Scientist: The target is a chemotaxis protein from Vibrionaceae, with this sequence: MIISGQILSETDLQIKTRTNPNTGEVTKTGSMRLLTLDPTDIIDVRISTEQMNAGAIDALKKFIGKQTDFKIAYRNFSFADDNGKHIAMSGFNLVELPKQA

The starting nanobody is: EVQLLESGGGEVQPGGSLRLSCAASGFTFSDSSMSWYRQAPGKQREWVSYISDGGTKLYAESVKGRFTISRDNAKNTLYLQMSSLRAEDTAVYYCAKLSGEGYWAIELGEADVWGQGTLVTVKP

Predicted starting complex, target first:
């Protein structure tokens, strides 16, 4: 879906990293907090590792303070862990970086 | 060249068992998170099971208790032990090397390498 919203500051762009304990390789994901405006809401949107490796944080900084259309997807995911415990989650994922028209 | 090659598919009766293998080459297998996916005729690809580089295992609800994922880092091989097979398990099974991080990478199928698949047919 397309949502109109705004990144208010650099602190609304967060980086999460994981270091592989065997190789030292660092992998990243990100999150983007958006202020939406009809209705007014605050949502968190996941930025994928592929998007992070392609420079998503630097690209998204250019949109700070600008009302922008973001293409996002709401997803549900559930699974069983190794002990058979059921885990369920939901959230927004960034489909692609926004474009300026 | 990075490659994944699945094997071990075939025809089986309901309640039967199969073991799928996925031979990996061209990357450091032991530091990669791996998943199995499947696609039945006329259906979208669905996630089956996941194993992290550290050995953490996750299963789709539809296969928990029946399927076991494992890896042998010395042989660069991923396995899926399937038991109590049902007609709805009929699909082409794919192994994948995940490129993304976190649980959403698993659900979304964020992989940079996919195998060609191996067919599992559970006869009626």
């Amino acid at each position: 879906m397309i949502i109109s919203g705004q990144i208010l500051s650099e602190t609304d762009l967060q980086i999460k990293t994981r270091t592989n304990p065997n190789t030292g390789e660092v992998t990243k994901t990100g999150s983007m907090r958006l202020l939406t405006l009809d209705p007014t809401d605050i949502i968190d949107v996941r930025i994928s590792t592929e998007q992070m490796n392609a420079g998503a944080i630097d690209a998204l900084k250019k949109f700070i303070g600008k009302q922008t259309d973001f293409k996002i997807a709401y997803r549900n995911f559930s699974f069983a862990d190794d002990n058979g415990k059921h885990i369920a989650m939901s959230g927004f994922n960034l489909v692609e970086l926004p474009k300026q028209a | 060249e990075v490659q994944l090659l699945e094997s071990g598919g075939g025809e089986v009766q309901p309640g039967g068992s199969l073991r799928l293998s996925c031979a990996a080459s061209g990357f450091t297998f032991s530091d990669s998170s791996m998943s199995w996916y499947r696609q039945a005729p006329g259906k979208q690809r669905e996630w089956v099971s996941y194993i992290s580089d550290g050995g953490t295992k996750l299963y789709a609800e539809s296969v928990k208790g029946r399927f076991t994922i494992s890896r042998d880092n010395a042989k660069n091989t991923l396995y899926l032990q399937m038991s109590s097979l049902r007609a709805e398990d009929t699909a082409v099974y794919y192994c994948a090397k995940l490129s993304g991080e976190g649980y959403w990478a698993i659900e979304l199928g964020e992989a940079d390498v996919w195998g060609q698949g191996t067919l599992v047919t559970v006869k009626p």

Every structure and binding outcome here comes from computation, not experimental measurement.

The first trial puts tyrosine in place of Leu58 in the binder's CDR2, numbering sequentially along each chain. Does predicted binding improve?

Colleague: No, it declines. Leu58 rests against the target's Phe79 and Asp81. The tyrosine variant has no reliable modelled position on the target, so there are no new contacts to explain the decline. The starting design remains the parent sequence, the best so far, on which the next trial builds.

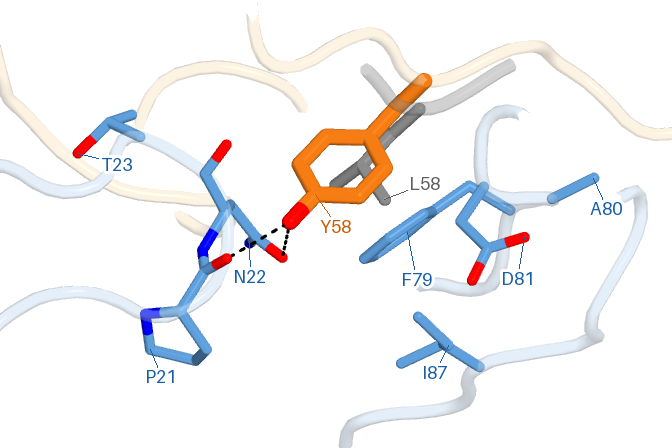
Tyrosine (orange) in place of binder Leu58 (gray), with target residues including Phe79, Asp81 and Ile87 in blue. Each close-up shows one of several predicted models, with close polar atoms joined by dashes; the text follows the consensus of the predictions, so the two can differ.

Scientist: How is the computed favorability of binding affected by proline in place of both Glu101 and Tyr103, with methionine in place of Ile106, all in CDR3?

Colleague: It goes up greatly, and this becomes the parent sequence. Glu101 lies against the target's Arg18 and Thr29, with backbone hydrogen bonds to Arg46 and Thr49; Pro101 keeps only the Arg18 contact. Pro103 covers the same hydrophobic target patch as the tyrosine: Phe77, Phe79 and Met89. Residue 106 shifts from target Phe77 to Phe79, and binder Asp31 gains a hydrogen bond to target Thr23. The prolines may stiffen the loop in a useful shape, but no single substitution can take the credit.

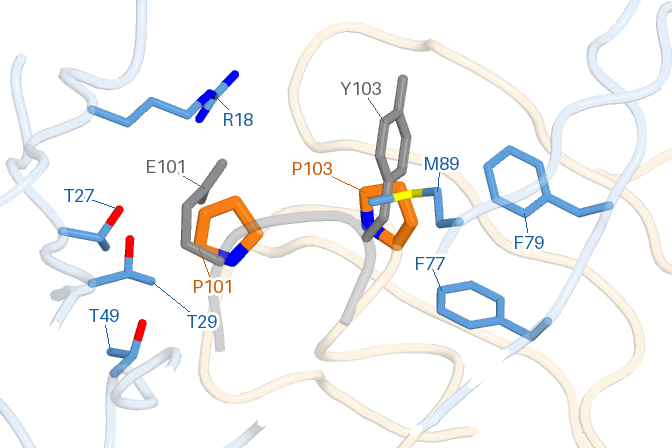
Prolines in place of binder Glu101 and Tyr103, with target Arg18, Thr29, Phe77, Phe79 and Met89.

Scientist: Can phenylalanine in place of both Gly100 and Leu108, with lysine in place of Glu110, be regarded as beneficial in CDR3?

Colleague: No, the combination is predicted to be highly detrimental, and no dependable complex emerges. In the parent sequence, Gly100 grazes target Thr49, Leu108 sits against target Arg75 and Asn93, and Glu110 forms a salt bridge with target Arg46. Lysine would turn that attraction into repulsion, though either phenylalanine could also contribute.

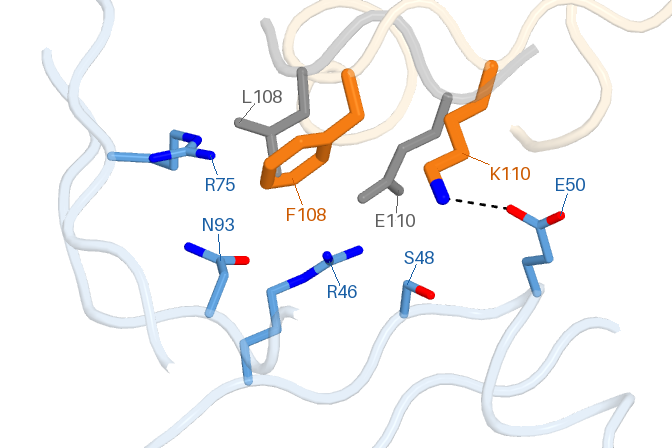
Phenylalanine in place of binder Leu108 and lysine in place of Glu110, with target Arg46, Arg75 and Asn93.

Scientist: How does the binder fare with threonine in place of both Asp31 in CDR1 and Asp53 in CDR2, plus methionine in place of Pro103?

Colleague: It fares far worse in the prediction, with no convincing placement. Asp31 hydrogen-bonds to target Asn20 and Thr23, while Asp53 pairs with target Arg18 and also bonds to Asn20. Neutral threonine cannot supply that salt bridge, but its effect is inseparable from changing Pro103 on the hydrophobic patch.

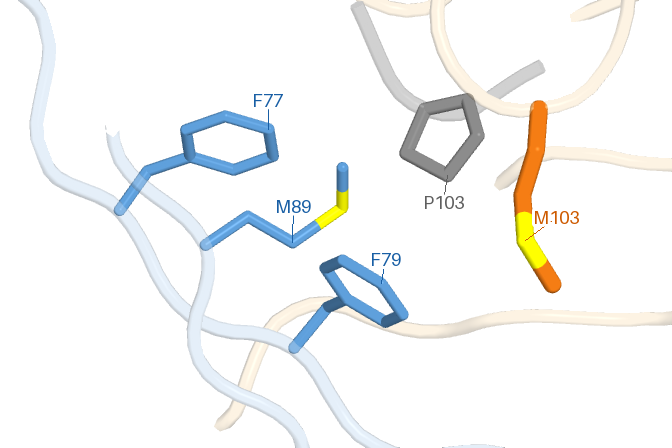
Methionine in place of binder Pro103, overlaid on the parent's pose, with target Phe77, Phe79 and Met89.

Scientist: With alanine in place of Glu107 in CDR3, does the variant bind less well than the parent sequence?

Colleague: No, it is predicted to bind about as well, and the parent sequence stays. Alanine still touches target Phe77. Binder Pro103 and Trp104 lose contact with that ring while framework Trp47 gains it. The glutamate's charge appears dispensable in this background.

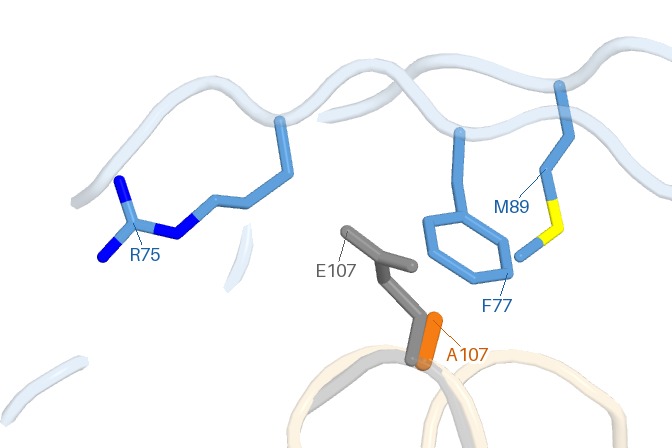
Alanine in place of binder Glu107, with target Arg75, Phe77 and Met89.

Scientist: Compared with the present parent sequence, does tyrosine in place of Leu58 improve binding?

Colleague: Yes, predicted binding improves, and Tyr58 is carried forward. Like leucine, it lies against target Phe79 and Asp81. Elsewhere, binder Pro101 moves from target Arg18 to Thr29, and binder Glu107 gains contact with target Arg75. An aromatic ring may suit Phe79, but this same substitution hurts the starting design. Its value seems to depend on the remodelled CDR3, in a way the contacts leave unexplained.

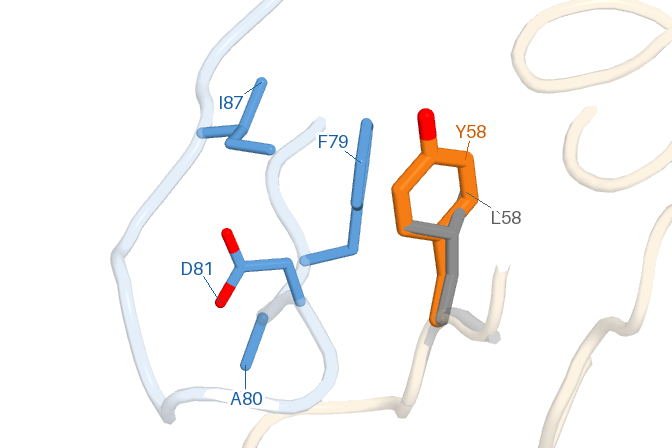
Tyrosine in place of binder Leu58, with target Phe79, Ala80, Asp81 and Ile87.

Scientist: What does glutamate in place of Ala105, in CDR3, do to the favorability of binding?

Colleague: It goes down in the prediction. Alanine only brushes target Arg46, whereas glutamate makes a salt bridge with it. However, binder Pro101, Pro103 and Leu108 lose their respective contacts with target Thr29, Phe77 and Asn93. The new charge pair may cost more in loop packing than it returns, particularly as binder Glu110 already engages that arginine.

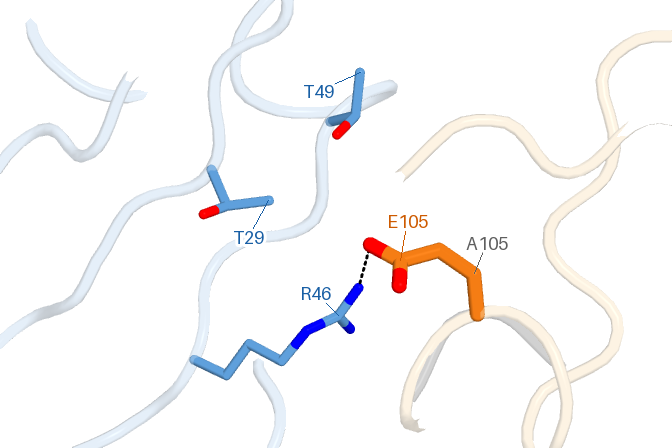
Glutamate in place of binder Ala105, with target Thr29, Arg46 and Thr49.

Scientist: Is proline in place of binder Glu107 beneficial for engaging the target?

Colleague: No, it is computed to be detrimental. In this parent sequence, Glu107 touches target Phe77 and forms a salt bridge with Arg75. Proline keeps only Phe77, while binder Pro103 loses that ring and Leu108 loses target Asn93. The missing bridge may matter, but alanine's tolerance in the earlier background suggests that proline's backbone constraint plays a part.

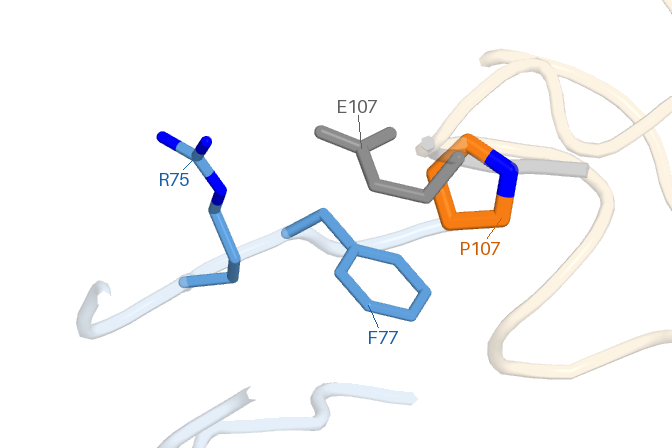
Proline in place of binder Glu107, with target Arg75 and Phe77.

Scientist: How does histidine in place of binder Leu108 fare against the parent sequence?

Colleague: It is predicted to fare far worse. Leucine nestles against target Arg75 and Asn93, and histidine retains only Asn93. An aliphatic side chain probably suits the hydrocarbon stretch of the arginine better than a polar ring does.

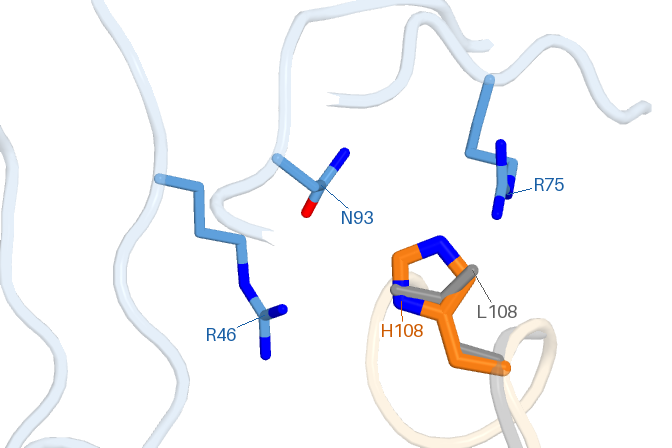
Histidine in place of binder Leu108, with target Arg46, Arg75 and Asn93.

Scientist: Take aspartate in place of Ser30 in CDR1, leucine in place of Tyr58 and phenylalanine in place of Pro103. Does that variant bind less well?

Colleague: Yes, far less well by prediction, and its placement is uncertain. Ser30 skims target Asn20 and Thr23, while Tyr58 and Pro103 both meet target Phe79. Restoring leucine undoes an earlier gain, and phenylalanine removes proline's rigidity, but the share of each substitution is unknown.

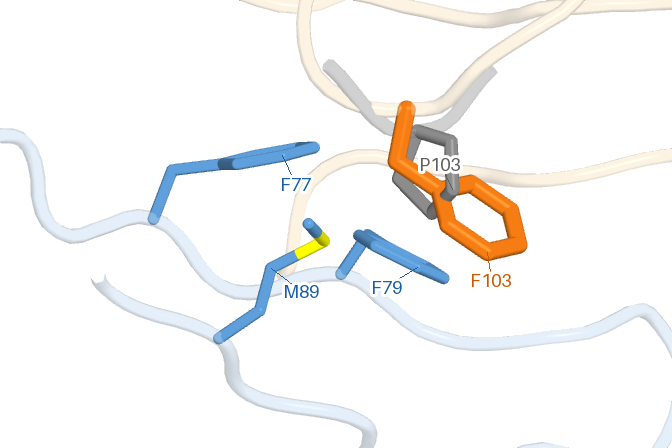
Phenylalanine in place of binder Pro103, with target Phe77, Phe79 and Met89.

Scientist: Does binding improve with threonine in place of Gly100, leucine in place of Pro101 and tyrosine in place of Glu110 in the binder?

Colleague: No, predicted binding declines sharply, leaving no trustworthy complex. Gly100 lies at the edge of target Thr27 and Thr49, and Pro101 rests on target Thr29, so larger residues might crowd this stretch. Tyrosine also removes the charge that pairs Glu110 with target Arg46. Any of these could be responsible.

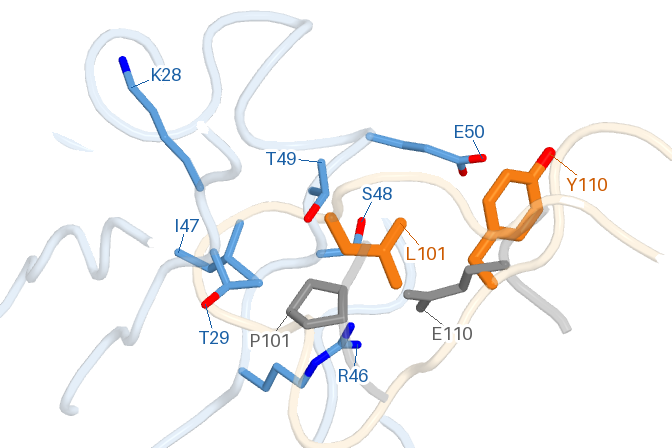
Tyrosine in place of binder Glu110 and leucine in place of Pro101, overlaid on the parent's pose, with target Thr29, Arg46 and Thr49.

Scientist: How is the favorability of binding affected by aspartate in place of Ser33, in CDR1?

Colleague: Computed favorability goes up, and Asp33 joins the parent sequence. Serine has no lasting contact with the target, whereas aspartate forms a salt bridge with its Arg18. Binder Asp53 keeps its own bridge to that arginine, though it loses its hydrogen bond to target Asn20. The gain plausibly comes from giving an idle position a complementary charge without disturbing the CDR3 packing.

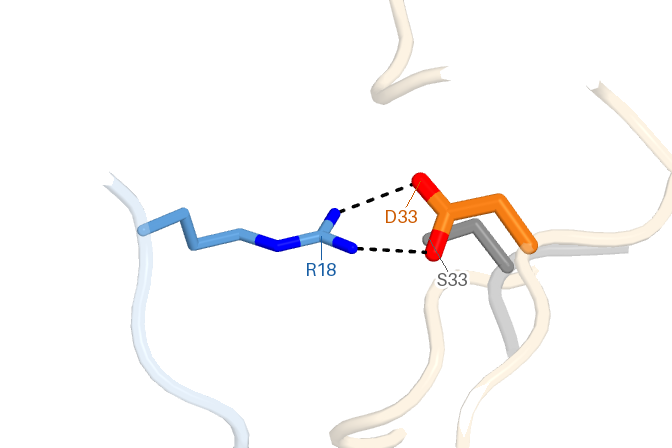
Aspartate in place of binder Ser33, with target Arg18.

Scientist: Can arginine in place of Gly54, in CDR2, be regarded as beneficial?

Colleague: No, it is predicted to be inconsequential, so glycine stays. Gly54 scarcely reaches target Pro21. Arginine lies against target Arg18 and hydrogen-bonds to the backbone of Thr19, but it brings positive charges together, and binder Asp53 stops packing against target Asn20. The gains and costs may cancel.

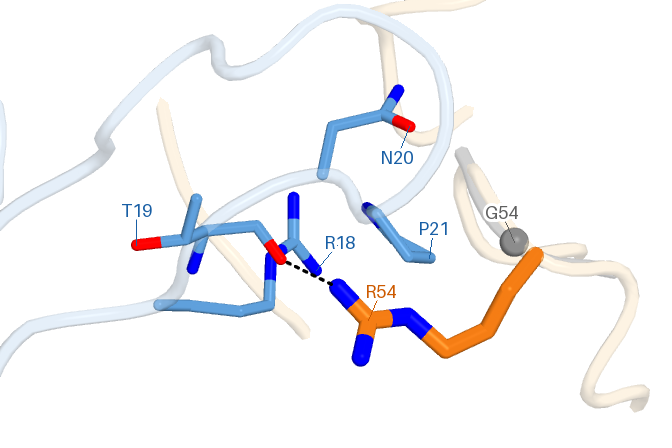
Arginine in place of binder Gly54, with target Arg18, Thr19, Asn20 and Pro21.

Scientist: How does the variant with valine in place of binder Pro103 fare?

Colleague: It fares worse in the model. Valine touches the same target residues, Phe77, Phe79 and Met89, so the local contacts do not explain the difference. Farther away, framework Lys64 loses a hydrogen bond to the backbone of target Gly84. Proline may contribute a loop shape that hydrophobicity alone cannot replace.

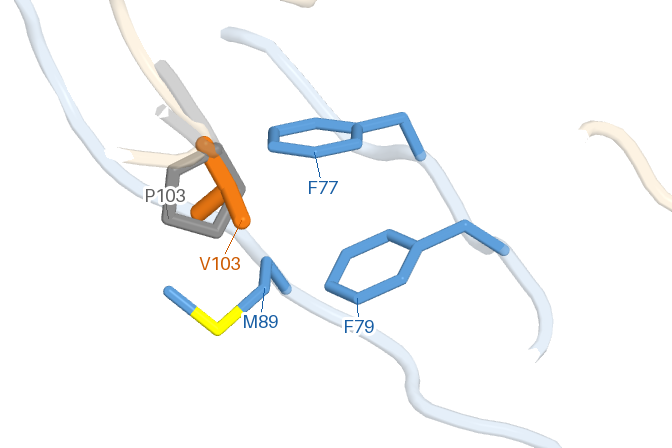
Valine in place of binder Pro103, with target Phe77, Phe79 and Met89.

Scientist: With phenylalanine in place of Trp104 in CDR3, does the nanobody bind less well?

Colleague: Yes, it is expected to bind much less well. Tryptophan spans target Arg46, Arg75, Phe77, Met89, Ser90, Gly91 and Asn93. Phenylalanine reaches only Arg46, Phe77 and Met89, and a new contact between binder Tyr58 and target Ile87 does not compensate. This site seems to need the breadth of the indole ring.

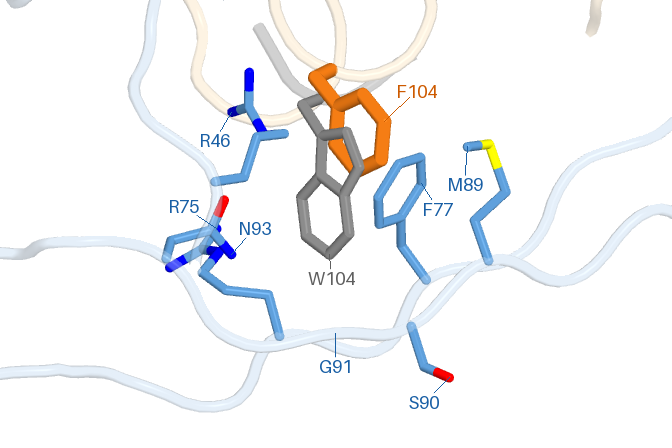
Phenylalanine in place of binder Trp104, with target Arg46, Arg75, Phe77, Met89, Ser90, Gly91 and Asn93.

Scientist: Does phenylalanine in place of Ser52, in CDR2, improve on the parent sequence?

Colleague: No, modelled binding declines steeply, and the variant finds no clear placement. Serine makes only glancing contact with target Arg18, the partner of binder Asp33 and Asp53. A bulky ring might crowd those salt bridges, although no reliable structure confirms this.

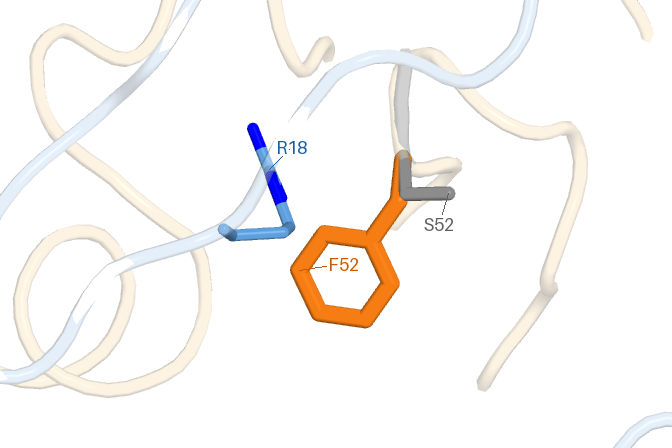
Phenylalanine in place of binder Ser52, overlaid on the parent's pose, with target Arg18.

Scientist: What happens to favorability with aspartate in place of Ser99, alanine in place of Gly100 and leucine in place of Pro101, all in CDR3?

Colleague: It is predicted to go down a long way, with no credible bound arrangement. Ser99 and Gly100 lightly touch target Thr49, and Pro101 now sits on target Thr27 and Thr29. Each replacement adds bulk, and the backbone's preferences change too, so the cause cannot be assigned from this trial.

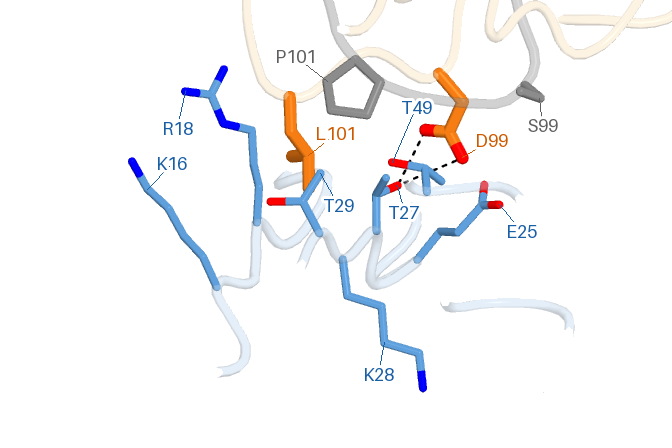
Leucine in place of binder Pro101 and aspartate in place of Ser99, with target Arg18, Thr27, Thr29 and Thr49.

Scientist: Is leucine in place of binder Pro101 beneficial on its own?

Colleague: No, it is strongly detrimental in the prediction. Leucine keeps target Thr27 and Thr29 and adds Thr17, Arg18 and Lys28. However, binder Ser30 and Asp31 lose their hydrogen bonds to target Asn20, and Asp31 trades its bond to target Thr23 for one to Asn22. The broader contact seems to come at the expense of CDR1. This substitution could also account for much of the loss in the combinations containing it.

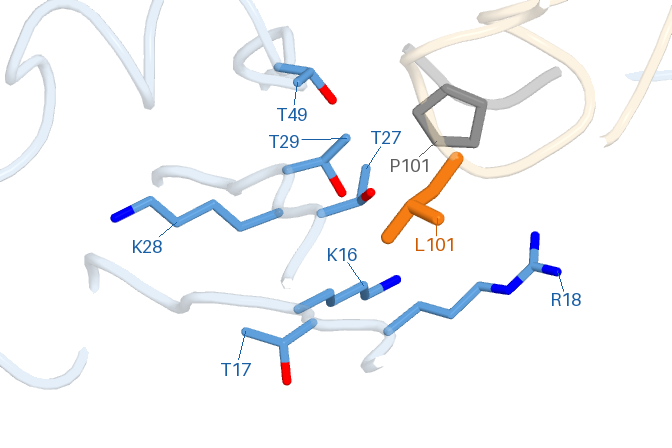
Leucine in place of binder Pro101, with target Thr17, Arg18, Thr27, Lys28 and Thr29.

Scientist: Does the variant with glycine in place of Tyr59, in CDR2, bind less well?

Colleague: No, it is predicted to bind about as well, and tyrosine stays. The backbone hydrogen bond to target Ala80 survives. Packing against target Asp82 disappears, while binder Lys64 gains packing against target Gly84. This position appears to work mainly through its backbone.

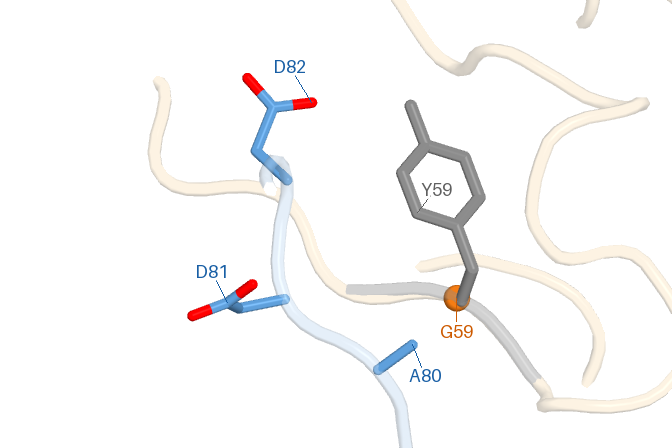
Glycine in place of binder Tyr59, with target Ala80, Asp81 and Asp82.

Scientist: Which design is best overall?

Colleague: The one carrying Asp33, Tyr58, Pro101, Pro103 and Met106. Its predicted binding is far better than the starting design's, and its interface is modelled with confidence. Its sequence is: EVQLLESGGGEVQPGGSLRLSCAASGFTFSDSDMSWYRQAPGKQREWVSYISDGGTKYYAESVKGRFTISRDNAKNTLYLQMSSLRAEDTAVYYCAKLSGPGPWAMELGEADVWGQGTLVTVKP

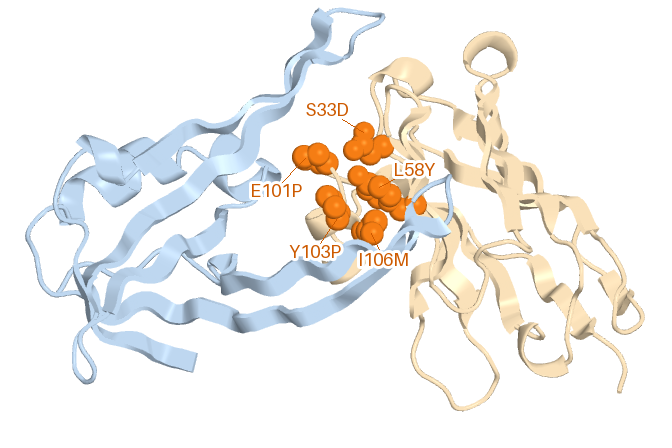
The whole final complex, with the target pale blue, the binder pale orange and the side chains that differ from the start as orange spheres.

Scientist: What does this target want from a binder?

Colleague: The predictions favor hydrophobic cover for the target's Phe77, Phe79 and Met89, supplied by binder Trp47, Tyr58, Pro103, Trp104 and Met106. They prefer the broad tryptophan at 104, aliphatic leucine at 108 and compact prolines at 101 and 103, with tyrosine at 58 helping only once CDR3 is remodelled.

Around that patch, they favor acidic side chains facing the target's arginines: binder Asp33 and Asp53 at Arg18, and Glu110 at Arg46, although only Asp33 is tested alone. Hydrogen bonds from CDR1 to target Asn20 and Thr23, and from the CDR2 backbone to target Ala80 and Asp82, complete the fit. Binder positions 54, 59 and 107 tolerate some change.

The predictions argue against a bulky ring at binder position 52, leucine at 101, valine at 103, a smaller ring at 104, glutamate at 105, proline at 107 and histidine at 108. Overall, they favor new contacts that leave the existing loop packing and most hydrogen bonds intact.